The starting design is a 76-residue minibinder that lays its fourth strand alongside a strand of its target, acyl-CoA thioester hydrolase, and rests its first helix on the neighboring surface. All structures and binding changes here are computed predictions, not measurements.

Target: MPNEKPITDTYAWLLPTPHIMKWSVTPEQIDHYNHVNNVAYVSQLERVSWSHSMSLGLTIEIYQQLDRGMAISKHEIEYHAAALLGDNLLCATWIIECDRRLKLSRKFQFIRESDGVTVLTARTDFVCIALSSGKPKRMPEPFRDIYGKACLPSA

Starting binder: MRKIIEIRRDDGIYILRLDFEGDGPFEAELVAPSGREHRIIFNFPDDPEFALRAVRALLRLHGFSDEEIEEALRSQ

Backbone model:
């Protein structure tokens, strides 16, 4: 029997070709009202971002060798529904802007697997920095090439 | 309700903006002295207590202590 529809076709993703990581909510991630706390959501934004960058070939070692990183300049997080203990969330990210010089932006969407409800959407803006100084510095060739190619076309 | 709260810390002044408009979305934005911004928006039923928990979490994410959080929100 062929498999059921892939996750990219089953759920109402905001953009094409999401990079998806599954998150099973644990008790440590719950507030006293049994809702997932804000720190847990932010942690997962970072995890799916890193998962995507690594899948593109940008490892921690490469960042260190190049003395470059992508520092967050702005988070914008929109909560559409509460997630509860035991929920499985499909955490998606896309690169939606890359100027191939200093700036990169990601879009995020977390969907609850059980009912297809979007729990969260988010946008994070990044600036390329030198790791040694923390100051802005132009993207090296691997960042320009890899992030630039991964970035979705402009609308 | 719309409020702007200035919070003085060792590294400068943080600006916390809160926007609660009737049955509209709850919004909060924290701007660090460095210019780094963190904005949250809640697009589900109005719950002031849940909204306040989100604001506290936002401040904790930026390293505020419980004492700092209570002081910043007490005058509100």
């Amino acid at each position: 029997m062929p498999n059921e529809k892939p996750i990219t076709d089953t759920y109402a993703w905001l953009l094409p070709t999401p990079h998806i990581m599954k998150w099973s909510v644990t008790p440590e991630q719950i507030d006293h009202y049994n809702h997932v706390n804000n720190v847990a959501y932010v942690s997962q934004l970072e995890r799916v971002s890193w998962s995507h960058s690594m899948s593109l070939g940008l490892t921690i070692e490469i960042y260190q060798q190049l003395d470059r990183g992508m520092a967050i300049s702005k988070h914008e997080i929109e909560y559409h529904a509460a997630a509860l203990l035991g929920d499985n969330l499909l955490c998606a990210t896309w690169i939606i802007e890359c100027d191939r010089r200093l700036k990169l932006s990601r879009k995020f969407q977390f969907i609850r697997e059980s009912d297809g409800v979007t729990v969260l959407t988010a946008r994070t803006d990044f600036v390329c920095i030198a790791l040694s100084s923390g100051k802005p510095k132009r993207m090296p060739e691997p960042f320009r090439d890899i992030y630039g190619k991964a970035c979705l076309p402009s609308a | 309700m719309r409020k702007i709260i200035e919070i003085r810390r060792d590294d400068g002044i943080y600006i916390l903006r809160l926007d609660f408009e009737g049955d509209g979305p709850f919004e909060a934005e924290l701007v660090a002295p460095s210019g780094r911004e963190h904005r949250i928006i809640f697009n589900f039923p109005d719950d002031p207590e849940f909204a306040l928990r989100a604001v506290r979490a936002l401040l904790r994410l930026h390293g505020f202590s419980d004492e700092e959080i209570e002081e910043a929100l007490r005058s509100q």

Binder residues E37, R39, I41 and N43 make backbone hydrogen bonds along target S73, H75, I77 and Y79. From the helix, F50 touches target H35, R53 pairs with target D31, and L61 meets target V42. Below, residues belong to the binder unless marked as the target's.

Problem: F50 touches target H35, while Q76 has no steady contact. Which way, if any, does F50W+Q76A move predicted binding?

Solution: Upward, making this the running best. W50 hydrogen-bonds to target H35 and reaches target Y79, suggesting that its larger ring and NH group suit this spot.

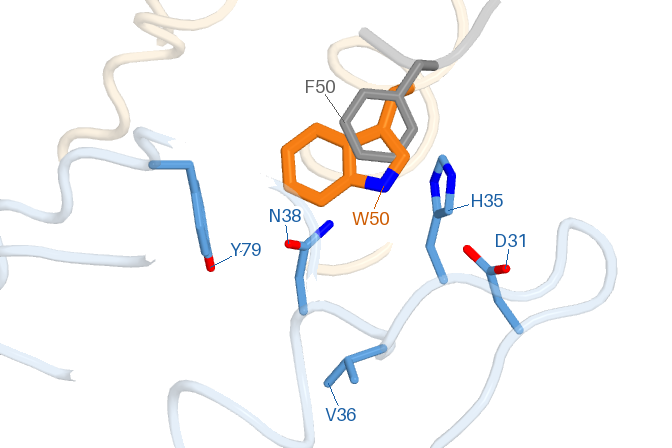
F50W is shown near target H35 and Y79, with the old side chain gray, the new one orange and target residues blue. Dashes in these pictures mark polar contacts in a single prediction; a bond that most other predictions lack is treated as absent in the text.

Problem: I41 and N43 both lie against target E78, and N43 hydrogen-bonds to it. Is predicted binding weaker or stronger with I41H+N43I?

Solution: Much weaker, so the running best stands. Backbone pairing survives, but isoleucine cannot supply that side-chain hydrogen bond, which may be part of the cost.

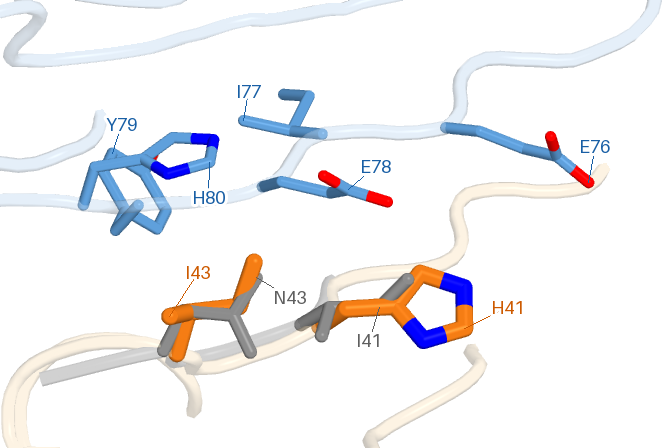
I41H+N43I is shown beside target E78 and Y79.

Problem: H38 touches target H75, and W50 touches target H35 and Y79. Is H38S+W50F a predicted gain, loss or neutral change?

Solution: Neutral, and it is not kept. S38 scarcely reaches its neighbor and F50 loses tryptophan's extra contacts, so these appear dispensable here.

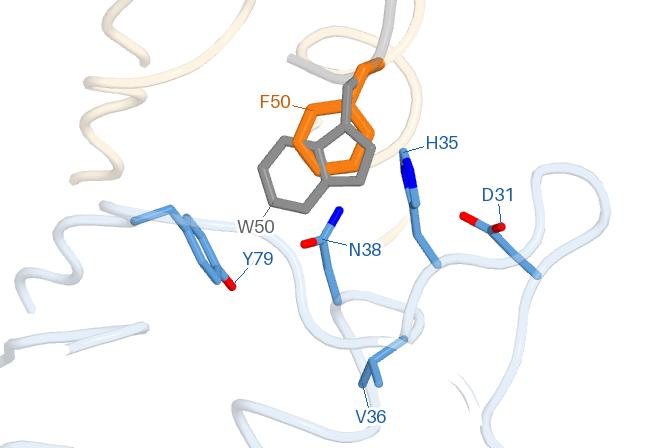
W50F is shown near target H35 and Y79.

Problem: F44 lies on target Y79, H80 and A81, with H38 and W50 placed as before. True or false: H38Y+F44M+W50T weakens predicted binding?

Solution: True, and it is dropped. Y38 still meets target H75, but M44 shifts to target A81 and A82, and T50 only grazes target H35. Losing both aromatic contacts with target Y79 plausibly hurts.

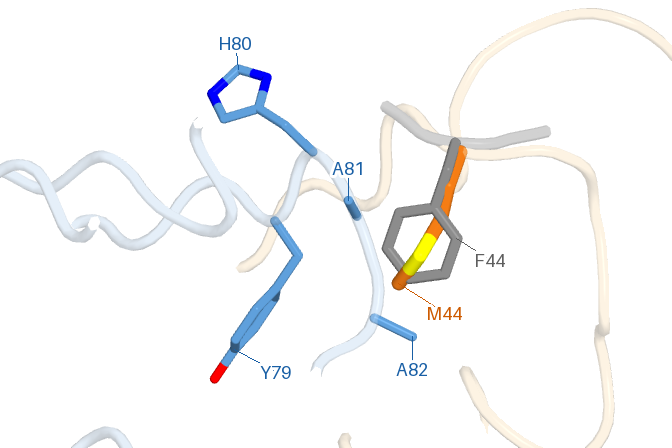
F44M is shown beside target Y79 through A82.

Problem: E37 forms a salt bridge with target K74, H38 touches target H75, L61 touches target V39 and V42, and D46 has no steady partner. Where does E37S+H38M+D46L+L61I move predicted binding?

Solution: Upward, and all four carry forward. S37 gives up the salt bridge but keeps its backbone bonds, I61 retains both valines, and M38 adds target V42. Better nonpolar packing may outweigh the lost charge pair.

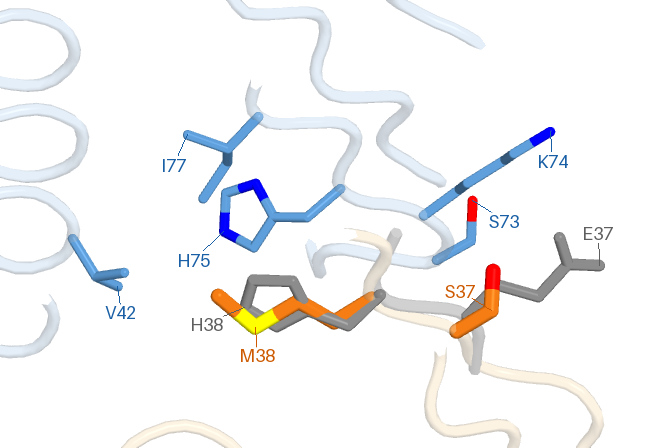
E37S+H38M is shown with target V42, K74 and H75.

Problem: Neither I5 nor L58 steadily touches the target. Is modelled binding weaker or stronger with I5L+L58A?

Solution: Neither, and the running best stays. A58 merely brushes target N38, consistent with both positions being peripheral.

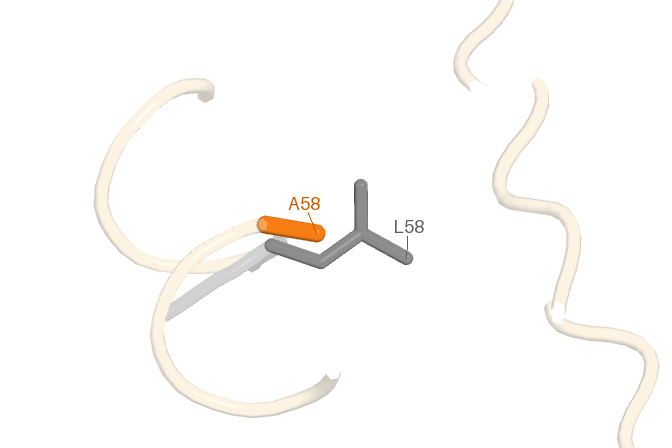
L58A is shown with no target residue close enough to draw.

Problem: M38 touches target V42 and H75, while I41, F42 and N43 line target I77 through Y79. How would you label predicted binding for M38S+I41G+F42R+N43Y: gain, loss or neutral?

Solution: A large loss, and it is discarded. The binder sits differently, with Y43 against target M54, T59 and E61. Flexible glycine and lost nonpolar side chains probably undermine the pairing strand.

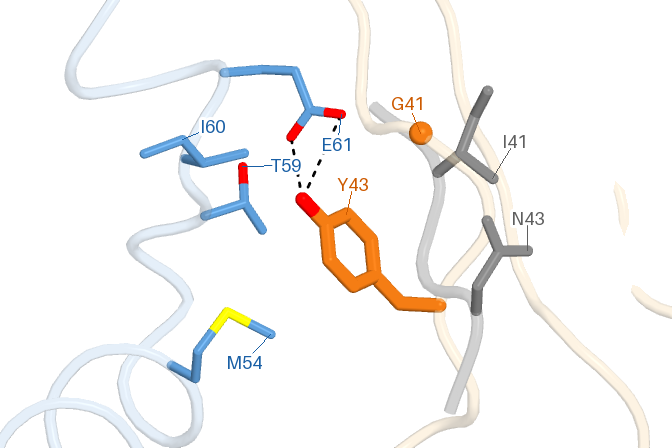
I41G+N43Y is shown near target M54, T59 and E61, with the old binder laid onto the new pose.

Problem: F42 touches target Y79, and R53 pairs with target D31 and leans on target Y33. True or false: F42V+R53M weakens computed binding?

Solution: False; it barely shifts, and neither mutation stays. V42 hardly reaches target Y79, while M53 lies along target D31, H32 and Y33, perhaps replacing the salt bridge with packing.

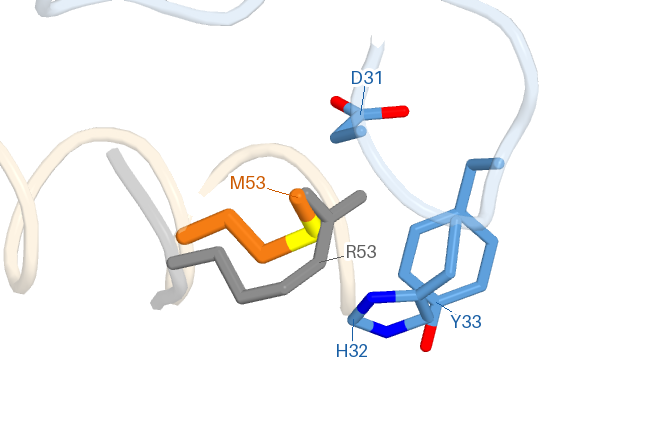
R53M is shown with target D31, H32 and Y33.

Problem: I41 touches target E78, F44 spans target Y79 through A82, and R53 pairs with target D31. Which way does I41F+F44V+R53E move predicted binding?

Solution: Downward, so it is set aside. F41 preserves the old contacts, but V44 reaches only target H80 and E53 loses the salt bridge. Reduced loop coverage and an acid near target D31 are plausible causes.

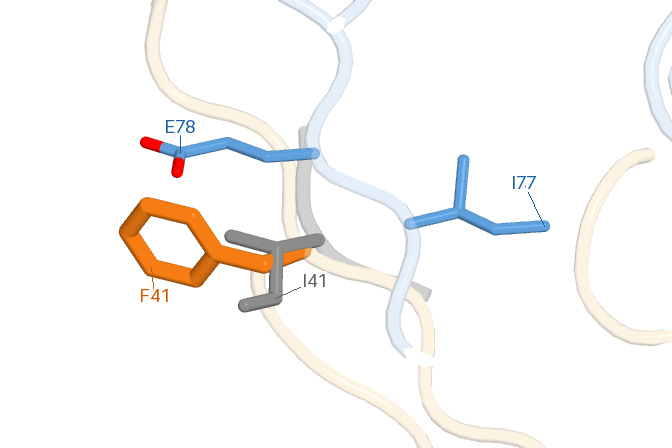
I41F is shown beside target I77 and E78.

Problem: R39 forms a salt bridge with target E76, and A54 grazes target N38. Should we expect weaker or stronger binding with R39N+A54R?

Solution: Far weaker in the prediction, and it is dropped. N39 hydrogen-bonds to target E76, and R54 to target N38. These bonds may not repay losing a charge pair and fitting arginine into alanine's space.

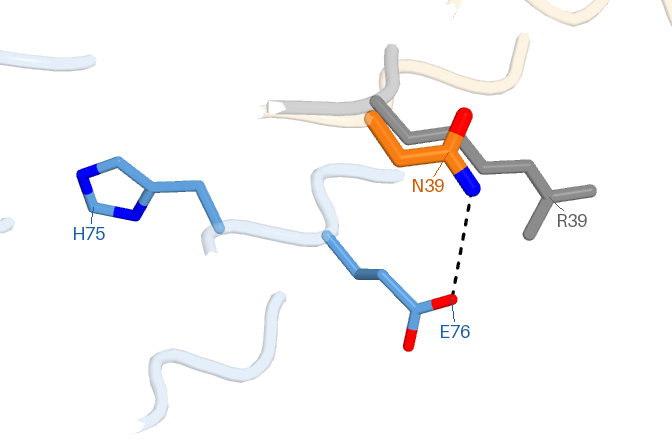
R39N is shown with target H75 and E76.

Problem: S37 pairs with the target backbone, M38 touches target V42 and H75, and F42 touches target Y79. Is S37Q+M38S+F42N a computed gain, loss or neutral change?

Solution: A large loss, leaving the running best unchanged. Q37 adds contact with target K74, but S38 and N42 barely reach the target. Thinning the packing at both places together may be the cost.

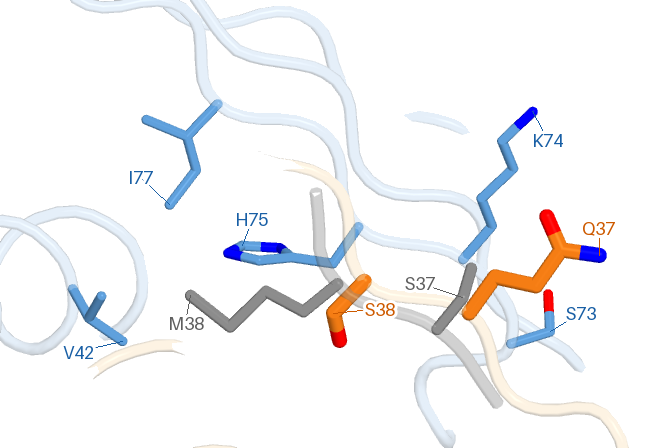
S37Q+M38S is shown near target V42, K74 and H75.

Problem: I40 touches target I77 and Y79, while V31 and L58 lack steady contacts. True or false: V31I+I40L+L58A weakens predicted binding?

Solution: False; it strengthens, giving a new running best. L40 keeps target I77, and W50 regains target Y79 and its hydrogen bond to target H35. The reshaped side chain at 40 may let tryptophan settle.

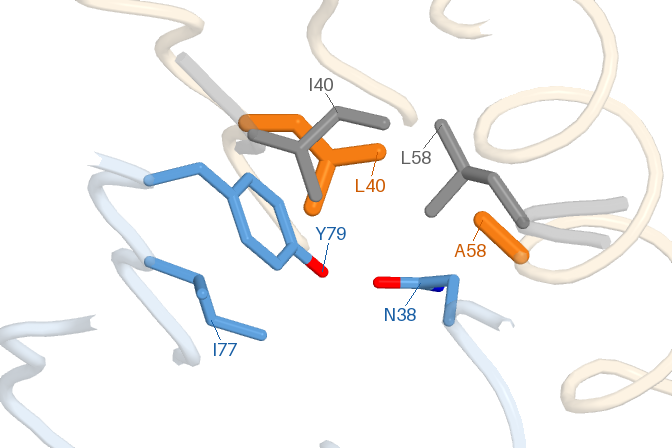
I40L+L58A is shown with target N38, I77 and Y79.

Problem: G35 grazes target S73, N43 hydrogen-bonds to target E78, and A57 touches target N38. In what direction does G35N+N43T+A57M move modelled binding?

Solution: Downward, and none is kept. T43 trades target E78 for bonds to target Y79 and H80, M57 meets target V39, and W50 leaves target Y79. Bulk at 57 could be displacing the helix.

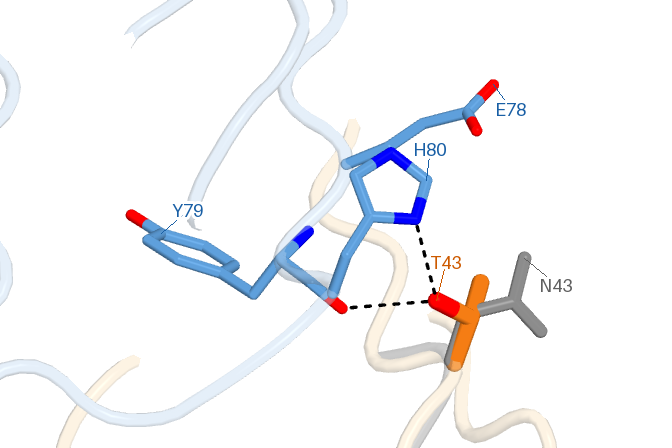
N43T is shown beside target E78, Y79 and H80.

Problem: D47 and P48 have no steady target contacts. Is computed binding weaker or stronger with D47E+P48V?

Solution: Neither, so the running best holds. The replacements also stay clear of the target, which probably explains it.

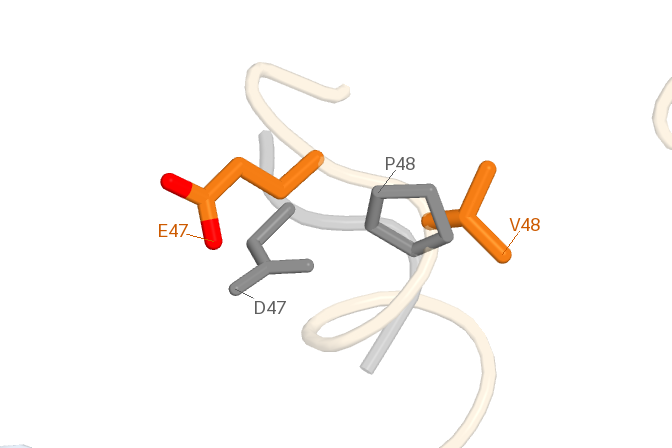
D47E+P48V is shown with no target residue in drawing range.

Problem: G24, P45 and L52 make no lasting target contact. Is G24A+P45S+L52K a predicted gain, loss or neutral change?

Solution: A gain, and all three carry forward. S45 brushes target H80. W50 exchanges its bond to target H35 for one to the backbone of target V36 and adds target Y41, so the benefit may be indirect.

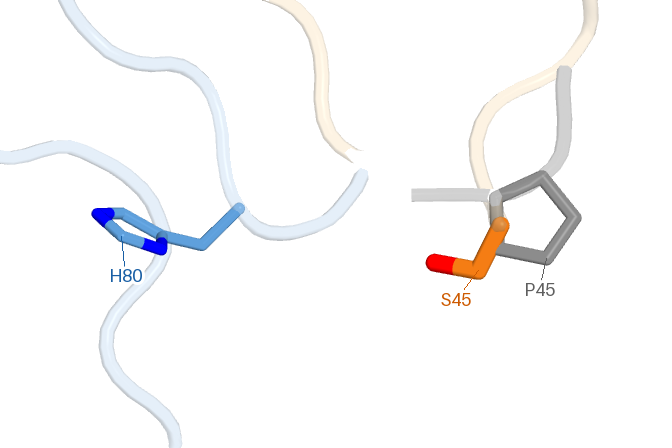
P45S is shown near target H80.

Problem: F42 and L46 touch target Y79, R53 pairs with target D31, and I61 meets target V39 and V42. True or false: F42Q+L46G+R53G+I61L weakens predicted binding?

Solution: True, by a wide margin, and it is discarded. The binder cannot be placed reliably, so its contacts are unknown. The glycines remove interface side chains and may loosen the loop and helix.

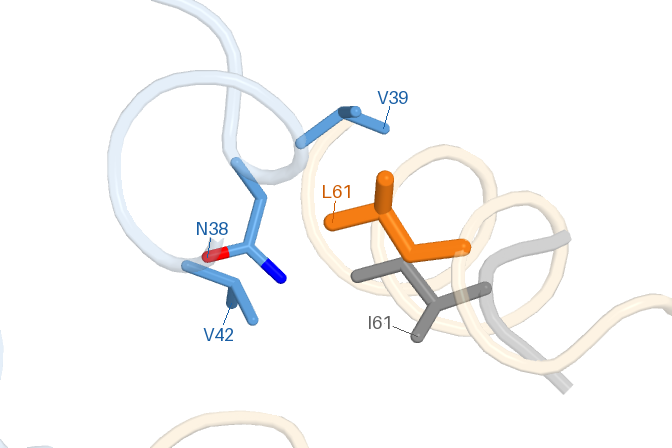
I61L is shown near target N38, V39 and V42, with the variant laid onto the earlier design's pose.

Problem: Neither A51 nor H62 steadily contacts the target. Which way, if any, does A51R+H62F move predicted binding?

Solution: Upward, and both are kept. Neither new side chain engages the target, and the contacts do not explain the gain.

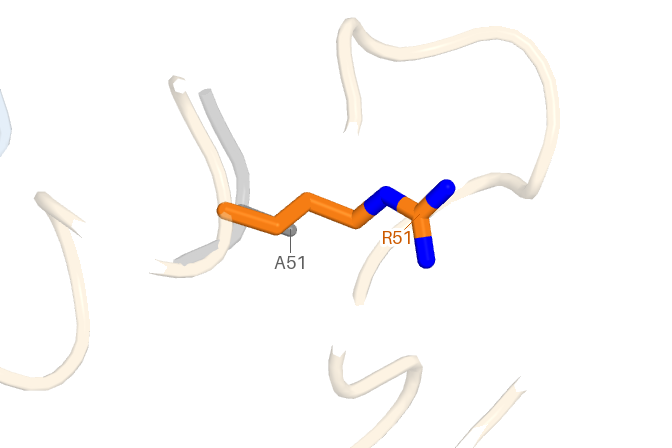
A51R is shown with no target residue near enough to draw.

This design is the best overall, with predicted binding far stronger than the start. It accumulates F50W+Q76A, E37S+H38M+D46L+L61I, V31I+I40L+L58A, G24A+P45S+L52K and A51R+H62F.

Final binder: MRKIIEIRRDDGIYILRLDFEGDAPFEAELIAPSGRSMRLIFNFSLDPEWRKRAVRAALRIFGFSDEEIEEALRSA

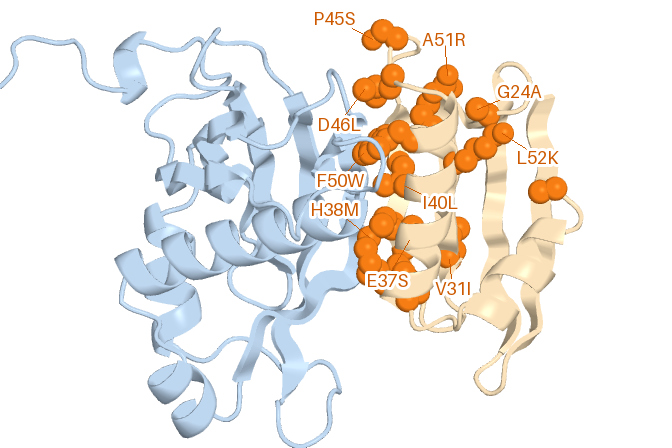
The final complex is shown with the target pale blue, the binder pale orange and side chains that differ from the start as orange spheres.

The predictions favor a binder whose backbone at 37, 39, 41 and 43 pairs with target S73 through Y79. Serine suffices at 37, arginine at 39 complements target E76, and isoleucine at 41 and asparagine at 43 persist. Between them, nonpolar M38, L40 and F42 cover target V42, H75, I77 and Y79, and L46 extends the packing to target A81 and A82. On the helix, the predictions favor a large aromatic at 50, a long side chain such as arginine or methionine at 53, small residues at 54 and 57 facing target N38, and a branched nonpolar residue at 61.

They disfavor designs with glycine at 41, 46 or 53, small polar residues at both 38 and 42, no aromatic ring at 44, an acid at 53, or bulk at 54 or 57. Because the mutations come in groups, each single-position preference remains an inference.